The target is a RidA family protein from Pseudomonadota.

Target sequence: MTENIKRFPGTARMSNMVAYQGVLLTKGITARGLPRDIKAQTADVLRQLDALLAEASLTKDALLQVMIWIADTRDFDAMNEVYDQWVPQGQQPVRACVESKLASSDLLIEIQASAALQ

Starting binder sequence: GLKEDLKVLEKNPKAKEALEELLDSLSDYTIKMVIAYEQDGIIIAFLELEDKDGKKKYPIYEFINGKFVKYNN

Backbone model:
């Protein structure tokens, strides 16, 4: 029933977010145009996620799931130093973090999330 | 040592001056890293700060109206 899907425009290739049946799904978010520094890229990706949630009138306490891809598992602790200061304590989403080669060698982290609409 | 990448500011003297003012205002912290970059026409600064107890903070600032303004989540 595609008429019940709300789409937040992005590019010709993909929506920034879609909403269906009370669930918001974001695009994969990367830190384009930054140096290859995991802490800077993590902070930037999380800032972008906050902005996407705000477009849907949500805050991060509405998050359900956060999927994290990092290019190198040696960056796991450094990524978490930034992530742990961002995630709402007592309202943490479920999370998976796995290693994967990303779409460009300049990218160290990609995050995709889902959230609950009211 | 301080790690920095400020190349985006080389041709923006007002943003460079504003960043210097921001860094001077953070005297209670050791500044470990400063990265300036541009997204969607907005100049952004990412900082890694460390307080005297060794606790780290990772603020982001946006260059708005001649000043770097802290991004508030």
């Amino acid at each position: 029933m595609t008429e019940n899907i709300k789409r937040f425009p992005g590019t010709a290739r993909m929506s920034n977010m879609v909403a269906y049946q009370g669930v918001l799904l974001t695009k994969g978010i990367t830190a384009r145009g930054l140096p290859r520094d995991i802490k800077a890229q993590t902070a930037d990706v999380l800032r972008q996620l906050d902005a996407l949630l705000a477009e849907a009138s949500l805050t991060k306490d509405a998050l359900l799931q956060v999927m994290i891809w990092i290019a190198d598992t040696r960056d796991f602790d450094a990524m978490n130093e930034v992530y742990d200061q961002w995630v709402p304590q007592g309202q943490q989403p479920v999370r998976a973090c796995v290693e994967s080669k990303l779409a460009s060698s300049d990218l160290l982290i990609e995050i995709q999330a889902s959230a609950a609409l009211q | 040592g301080l790690k920095e990448d400020l190349k985006v500011l080389e041709k923006n003297p007002k943003a460079k001056e504003a960043l210097e003012e921001l860094l001077d205002s953070l005297s209670d912290y050791t500044i470990k890293m400063v990265i300036a970059y541009e997204q969607d026409g907005i100049i952004i600064a990412f900082l890694e700060l460390e307080d005297k107890d060794g606790k780290k903070k990772y603020p982001i600032y946006e260059f708005i109206n001649g000043k770097f303004v802290k991004y508030n989540n």

All structures and outcomes described here are computed predictions, not experimental measurements.

## Round 1: position 57

Changing the binder's K to R at position 57 leaves the ranking about the same. Both side chains, on the fourth strand, only graze the target's Q85, so exchanging one positive group for another alters little. The starting design stays.

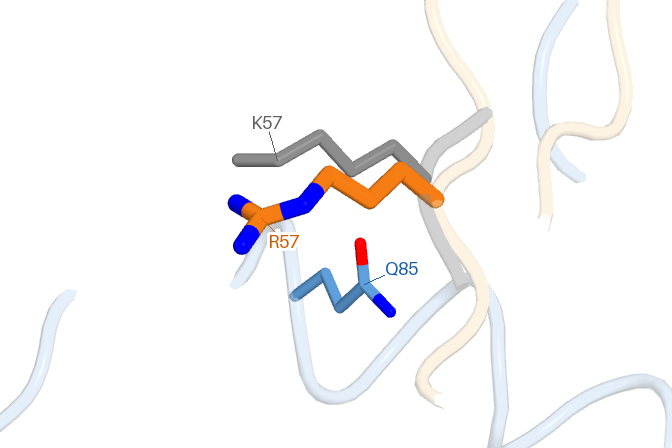
K to R at position 57 beside target Q85, with the old side chain in gray, the new one in orange and target residues in blue. The close-ups each come from a single predicted structure, whose polar contacts are dashed; the discussion ignores those that don't recur across predictions.

## Round 2: position 33

M to K at position 33 gives a better predicted binder. On the second strand, methionine rests against D37 in a target loop but cannot answer its negative charge. Lysine keeps that contact and adds a salt bridge, the likely source of the gain. This becomes the best design so far.

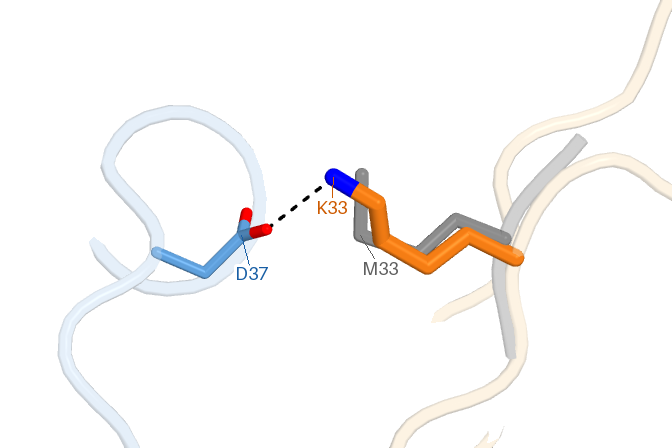
M to K at position 33, with target D37.

## Round 3: position 58

Y to F at position 58 is predicted to be harmless, though no improvement, and is not kept. This loop tyrosine lies against the target's helical residues K39, E81, V82 and Q85, and hydrogen bonds to K39 and E81. Phenylalanine loses those bonds but covers the same surface, suggesting that the hydroxyl is dispensable.

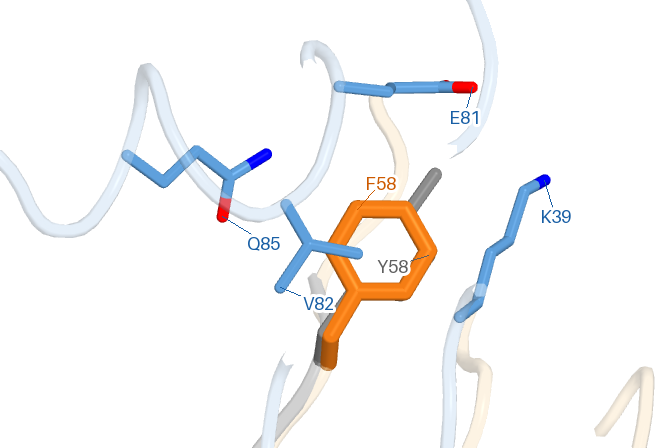
Y to F at position 58, with target K39, E81, V82 and Q85.

## Round 4: position 46

With F to M at position 46, the design ranks far worse, and the mutation is dropped. The third-strand phenylalanine covers the target's K39, A40 and A43, where the small alanines probably leave room for a broad, flat ring. The methionine variant cannot be placed reliably on the target, so its contacts are unknown.

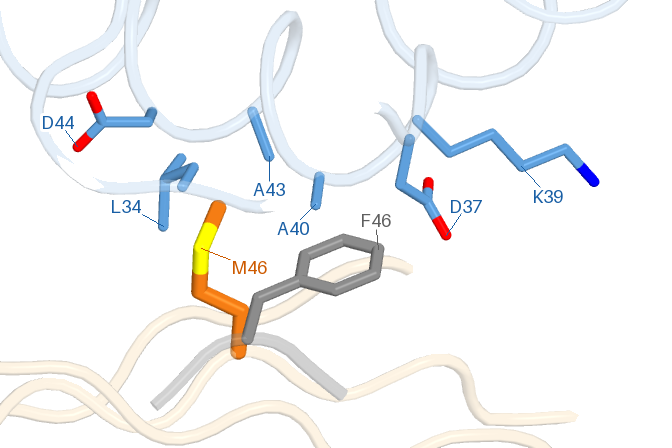
F to M at position 46, with target L34, D37, K39, A40, A43 and D44.

## Round 5: position 56

The calculation is indifferent to K to Q at position 56. Glutamine removes a positive charge close to the target's K39 and preserves the fourth strand's backbone hydrogen bond to target Q85. Binder I60 also gains contact with target D44. The apparent repulsion seems to cost little, and lysine stays.

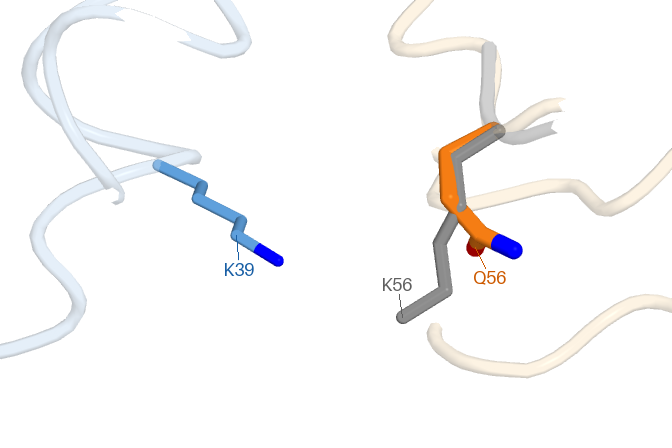
K to Q at position 56, with target K39.

## Round 6: position 37

Y to L at position 37 is expected to hurt and is not adopted. The second-strand tyrosine lies against the target's L34 and D44 and hydrogen bonds to the latter. Leucine touches target G33 and L34 but loses D44. Binder F46 also shifts from target K39 and A40 toward L34 and D44, so the cost may combine a lost bond with disturbed packing.

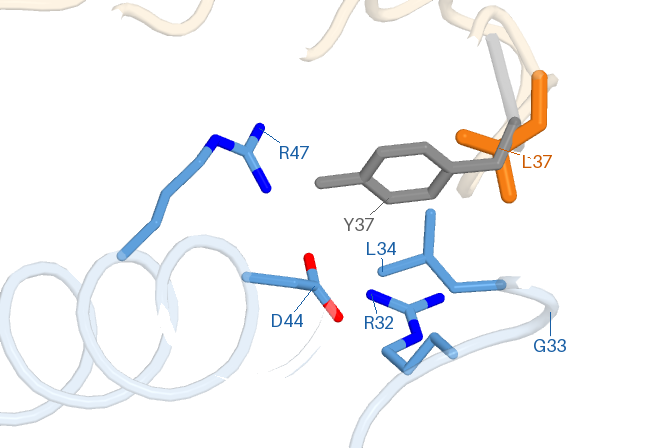
Y to L at position 37, with target R32, G33, L34, D44 and R47.

## Round 7: position 35

I to K at position 35 makes a much poorer predicted binder, so isoleucine stays. From the second strand, it sits against the target's P35 and D37. Lysine might seem a good partner for that aspartate, yet no dependable model of the complex emerges. A branched hydrophobic side chain probably suits the proline and the binder's strand better.

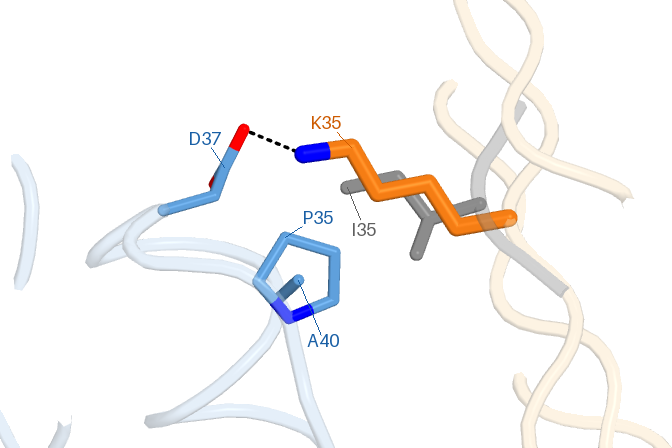
I to K at position 35, with target P35, D37 and A40.

## Round 8: position 60

The calculation strongly disfavors I to Y at position 60, which is discarded. The fifth-strand isoleucine contacts the target's A43 and R47, whereas tyrosine keeps only R47. That arginine gains contact with binder I44 but loses its salt bridge to binder E62 and its contact with binder Y71. The larger, more polar side chain appears to fit this stretch of helix poorly.

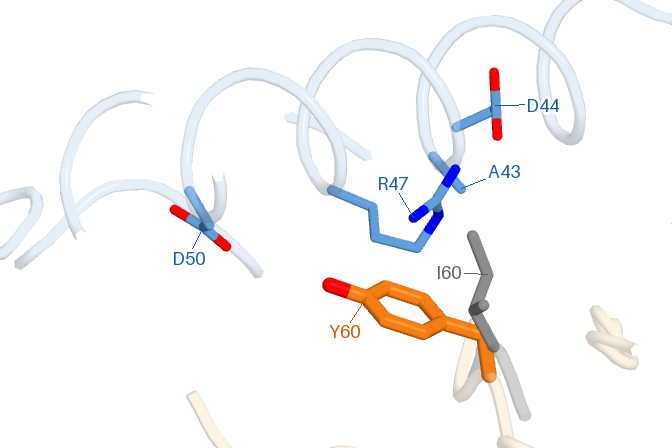
I to Y at position 60, with target A43, D44, R47 and D50.

## Round 9: positions 56, 58 and 71

Together, K to N at position 56, Y to F at position 58 and Y to V at position 71 rank better, giving a new best design so far.

Binder N56 removes the positive charge near target K39, keeps the backbone bond to Q85 and adds a hydrogen bond to E81. Binder F58 retains its packing but gives up its hydrogen bonds to target K39 and E81. In a binder loop, V71 still touches target R47 but no longer D50, while binder I60 gains target D44. F58 was neutral alone and the other two are untested singly, so no one mutation can take the credit.

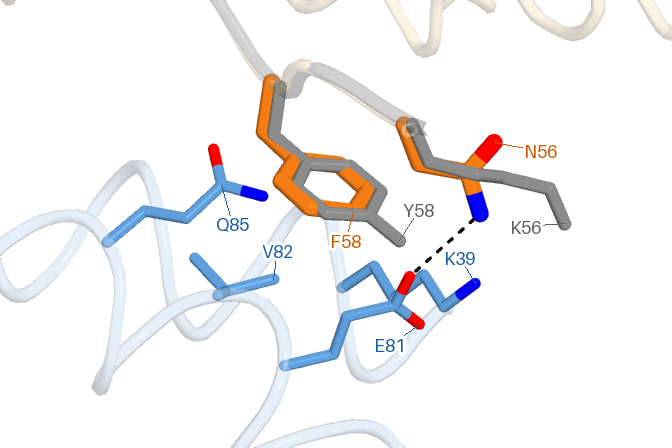
Y to F at position 58 and K to N at position 56, with target K39, E81, V82 and Q85.

## Round 10: positions 46, 48 and 57

Combining F to P at position 46, E to D at position 48 and K to L at position 57 is predicted to be very harmful, and none is kept. The variant has no trustworthy bound model. Proline removes the ring covering target K39, A40 and A43 and tends to disrupt strands. Aspartate shortens the side chain that forms a salt bridge with target K39, while binder K57 had little contact to lose. Proline is a plausible culprit, but its effect is not isolated.

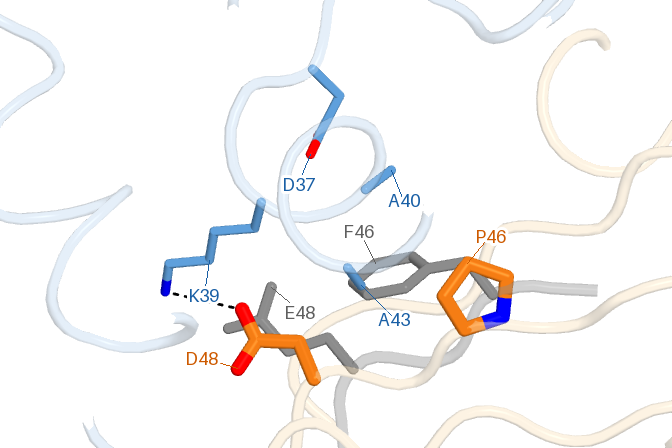
F to P at position 46 and E to D at position 48, with target D37, K39, A40 and A43.

## Round 11: positions 37, 38 and 46

Y to D at position 37, E to S at position 38 and F to Y at position 46 jointly rank far worse and are set aside. The binder's new aspartate touches target L34 and P35 but loses D44, which shares its charge. Serine gives up a faint contact with target R32. Binder Y46 hydrogen bonds to target D44 but leaves K39 and A43. Binder Q39, though unchanged, loses its hydrogen bonds to the target's R32 backbone, D44 and R47, which may account for much of the decline.

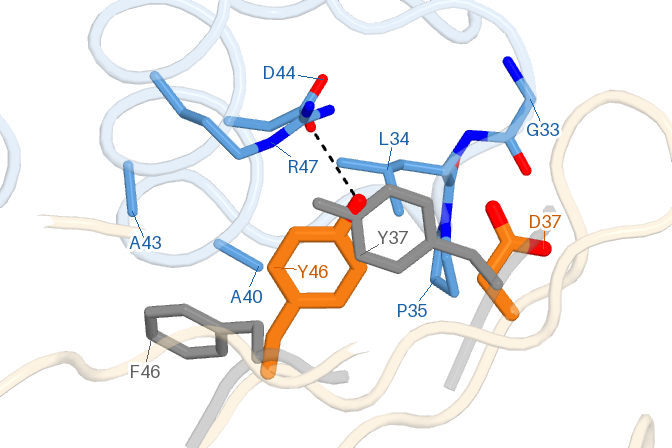
F to Y at position 46 and Y to D at position 37, with target G33, L34, P35, A40, A43, D44 and R47.

## Round 12: positions 39, 46 and 60

A much poorer predicted binder results from Q to E at position 39, F to Y at position 46 and I to F at position 60, so the best design so far stands. The second-strand glutamine hydrogen bonds to the target's R32 backbone, D44, R47 and Q48. Glutamate, lacking the amide's donor group, trades this network for contact and a salt bridge with R32.

Binder F60 keeps isoleucine's partners, but binder Y46 and F58 lose target K39, and binder Y37 loses target D44. Binder E48 also ends up near the like-charged target E81. The lost network is a likely contributor, though the effects cannot be separated.

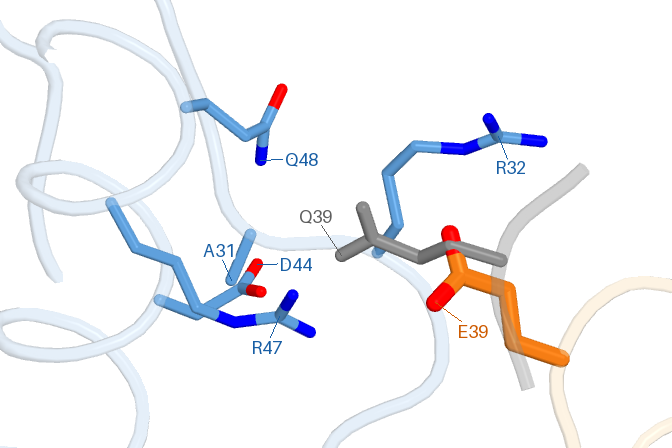
Q to E at position 39, with target A31, R32, D44, R47 and Q48.

## Round 13: position 46

On its own, F to Y at position 46 ranks about level with the best design so far and is not carried forward. Tyrosine covers target K39, A40 and A43 as phenylalanine does, although binder K33 loses its packing against target D37. Either ring seems acceptable, so the declines in rounds 11 and 12 probably depend on the accompanying mutations.

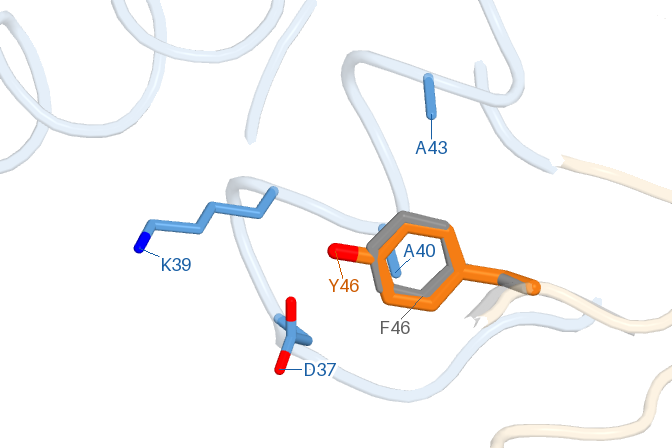
F to Y at position 46, with target D37, K39, A40 and A43.

## Round 14: positions 37, 39 and 56

Y to L at position 37, Q to Y at position 39 and N to Q at position 56 are expected to hurt greatly as a set, and are dropped. Binder L37 keeps target L34 but loses D44. Binder Y39 leans on target R32 without any of glutamine's hydrogen bonds, and binder Q56 bonds to target K39 instead of E81. Binder F46 shifts as in round 6, and binder I35 loses target D37. Leucine was already unfavorable alone, and losing the glutamine network plausibly compounds that.

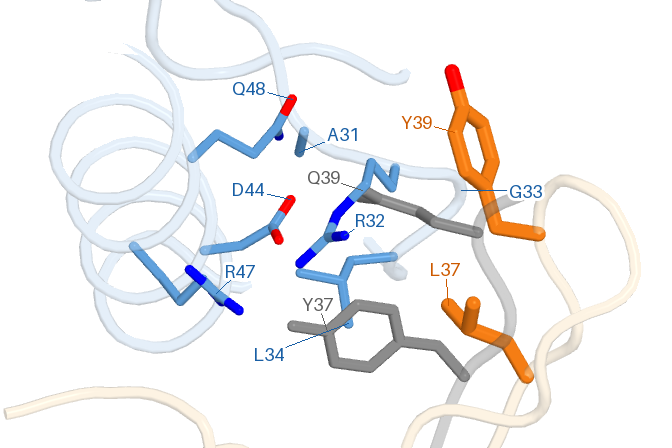
Y to L at position 37 and Q to Y at position 39, with target A31, R32, G33, L34, D44, R47 and Q48.

## Round 15: position 44

I to F at position 44 is favored by the calculation and joins the best design so far. The third-strand isoleucine only brushes the target's R47, while phenylalanine settles against it. Aromatic rings pair well with arginine, which may explain the gain even though binder E62 loses its salt bridge to R47 and binder Q39 its hydrogen bond to target Q48.

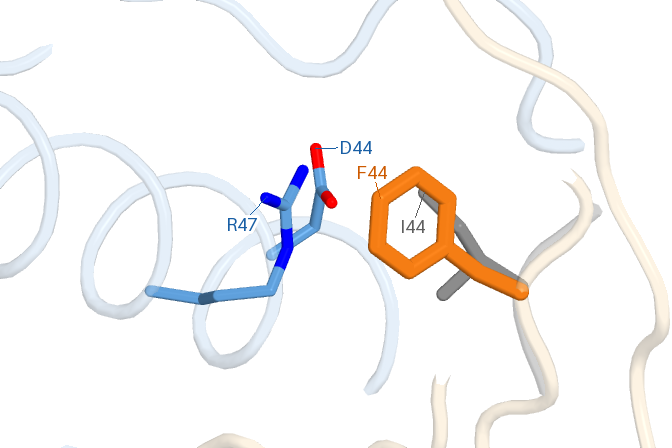
I to F at position 44, with target D44 and R47.

## Round 16: position 40

D to Y at position 40 is predicted to be neither helpful nor harmful, and aspartate stays. This binder loop residue forms a salt bridge with target R32, whereas tyrosine makes only a glancing contact with target K27. The contacts do not explain why losing the bridge costs so little.

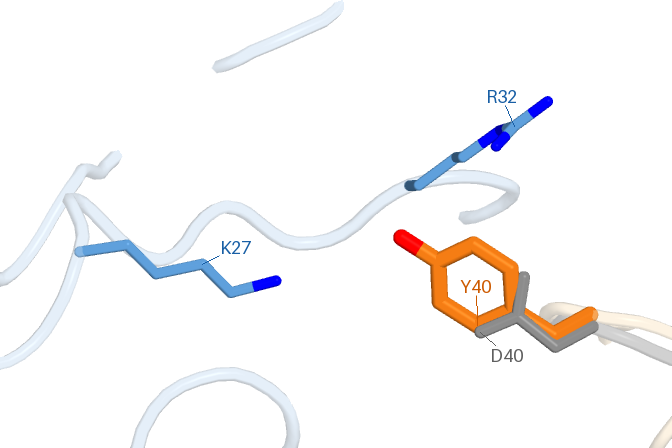
D to Y at position 40, with target K27 and R32.

## The final design and what the predictions favor

The best design overall comes from round 15. It ranks far better than the start and has a confidently predicted interface. It carries M to K at position 33, I to F at position 44, K to N at position 56, Y to F at position 58 and Y to V at position 71.

Final binder sequence: GLKEDLKVLEKNPKAKEALEELLDSLSDYTIKKVIAYEQDGIIFAFLELEDKDGKNKFPIYEFINGKFVKVNN

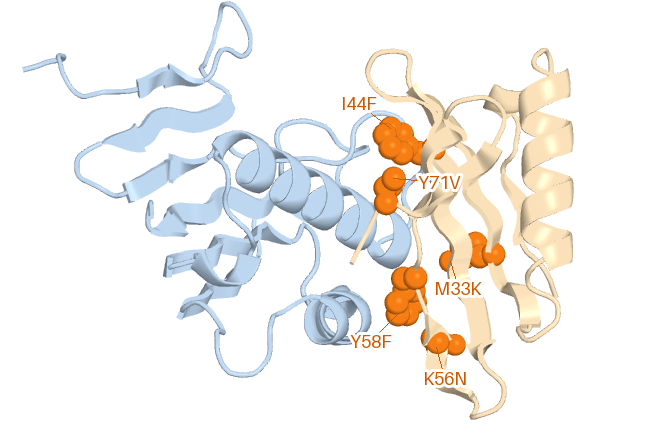
The whole final complex, with the target in pale blue, the binder in pale orange and side chains that differ from the start as orange spheres.

Along the target helix spanning K39 to R47, the predictions favor F or Y at binder position 46, isoleucine at 60, and phenylalanine against the arginine at 44. Binder Y37 and Q39 supply hydrogen bonds to target D44, with the glutamine also reaching R47 and the R32 backbone. Every variant replacing either ranks worse, although Q39 was changed only in combinations.

At the target loop holding P35 and D37, the predictions favor lysine at binder position 33 and hydrophobic isoleucine at 35. Near target E81 to Q85, either F or Y serves at binder position 58, while N56 and V71 are supported only as a set with F58. Binder E48 pairs with target K39 but was never tested alone, and binder positions 40 and 57 tolerate the substitutions tried.

The calculations argue against methionine at binder position 46, lysine at 35, tyrosine at 60 and leucine at 37, and against combinations that break the hydrogen bonds of binder Q39.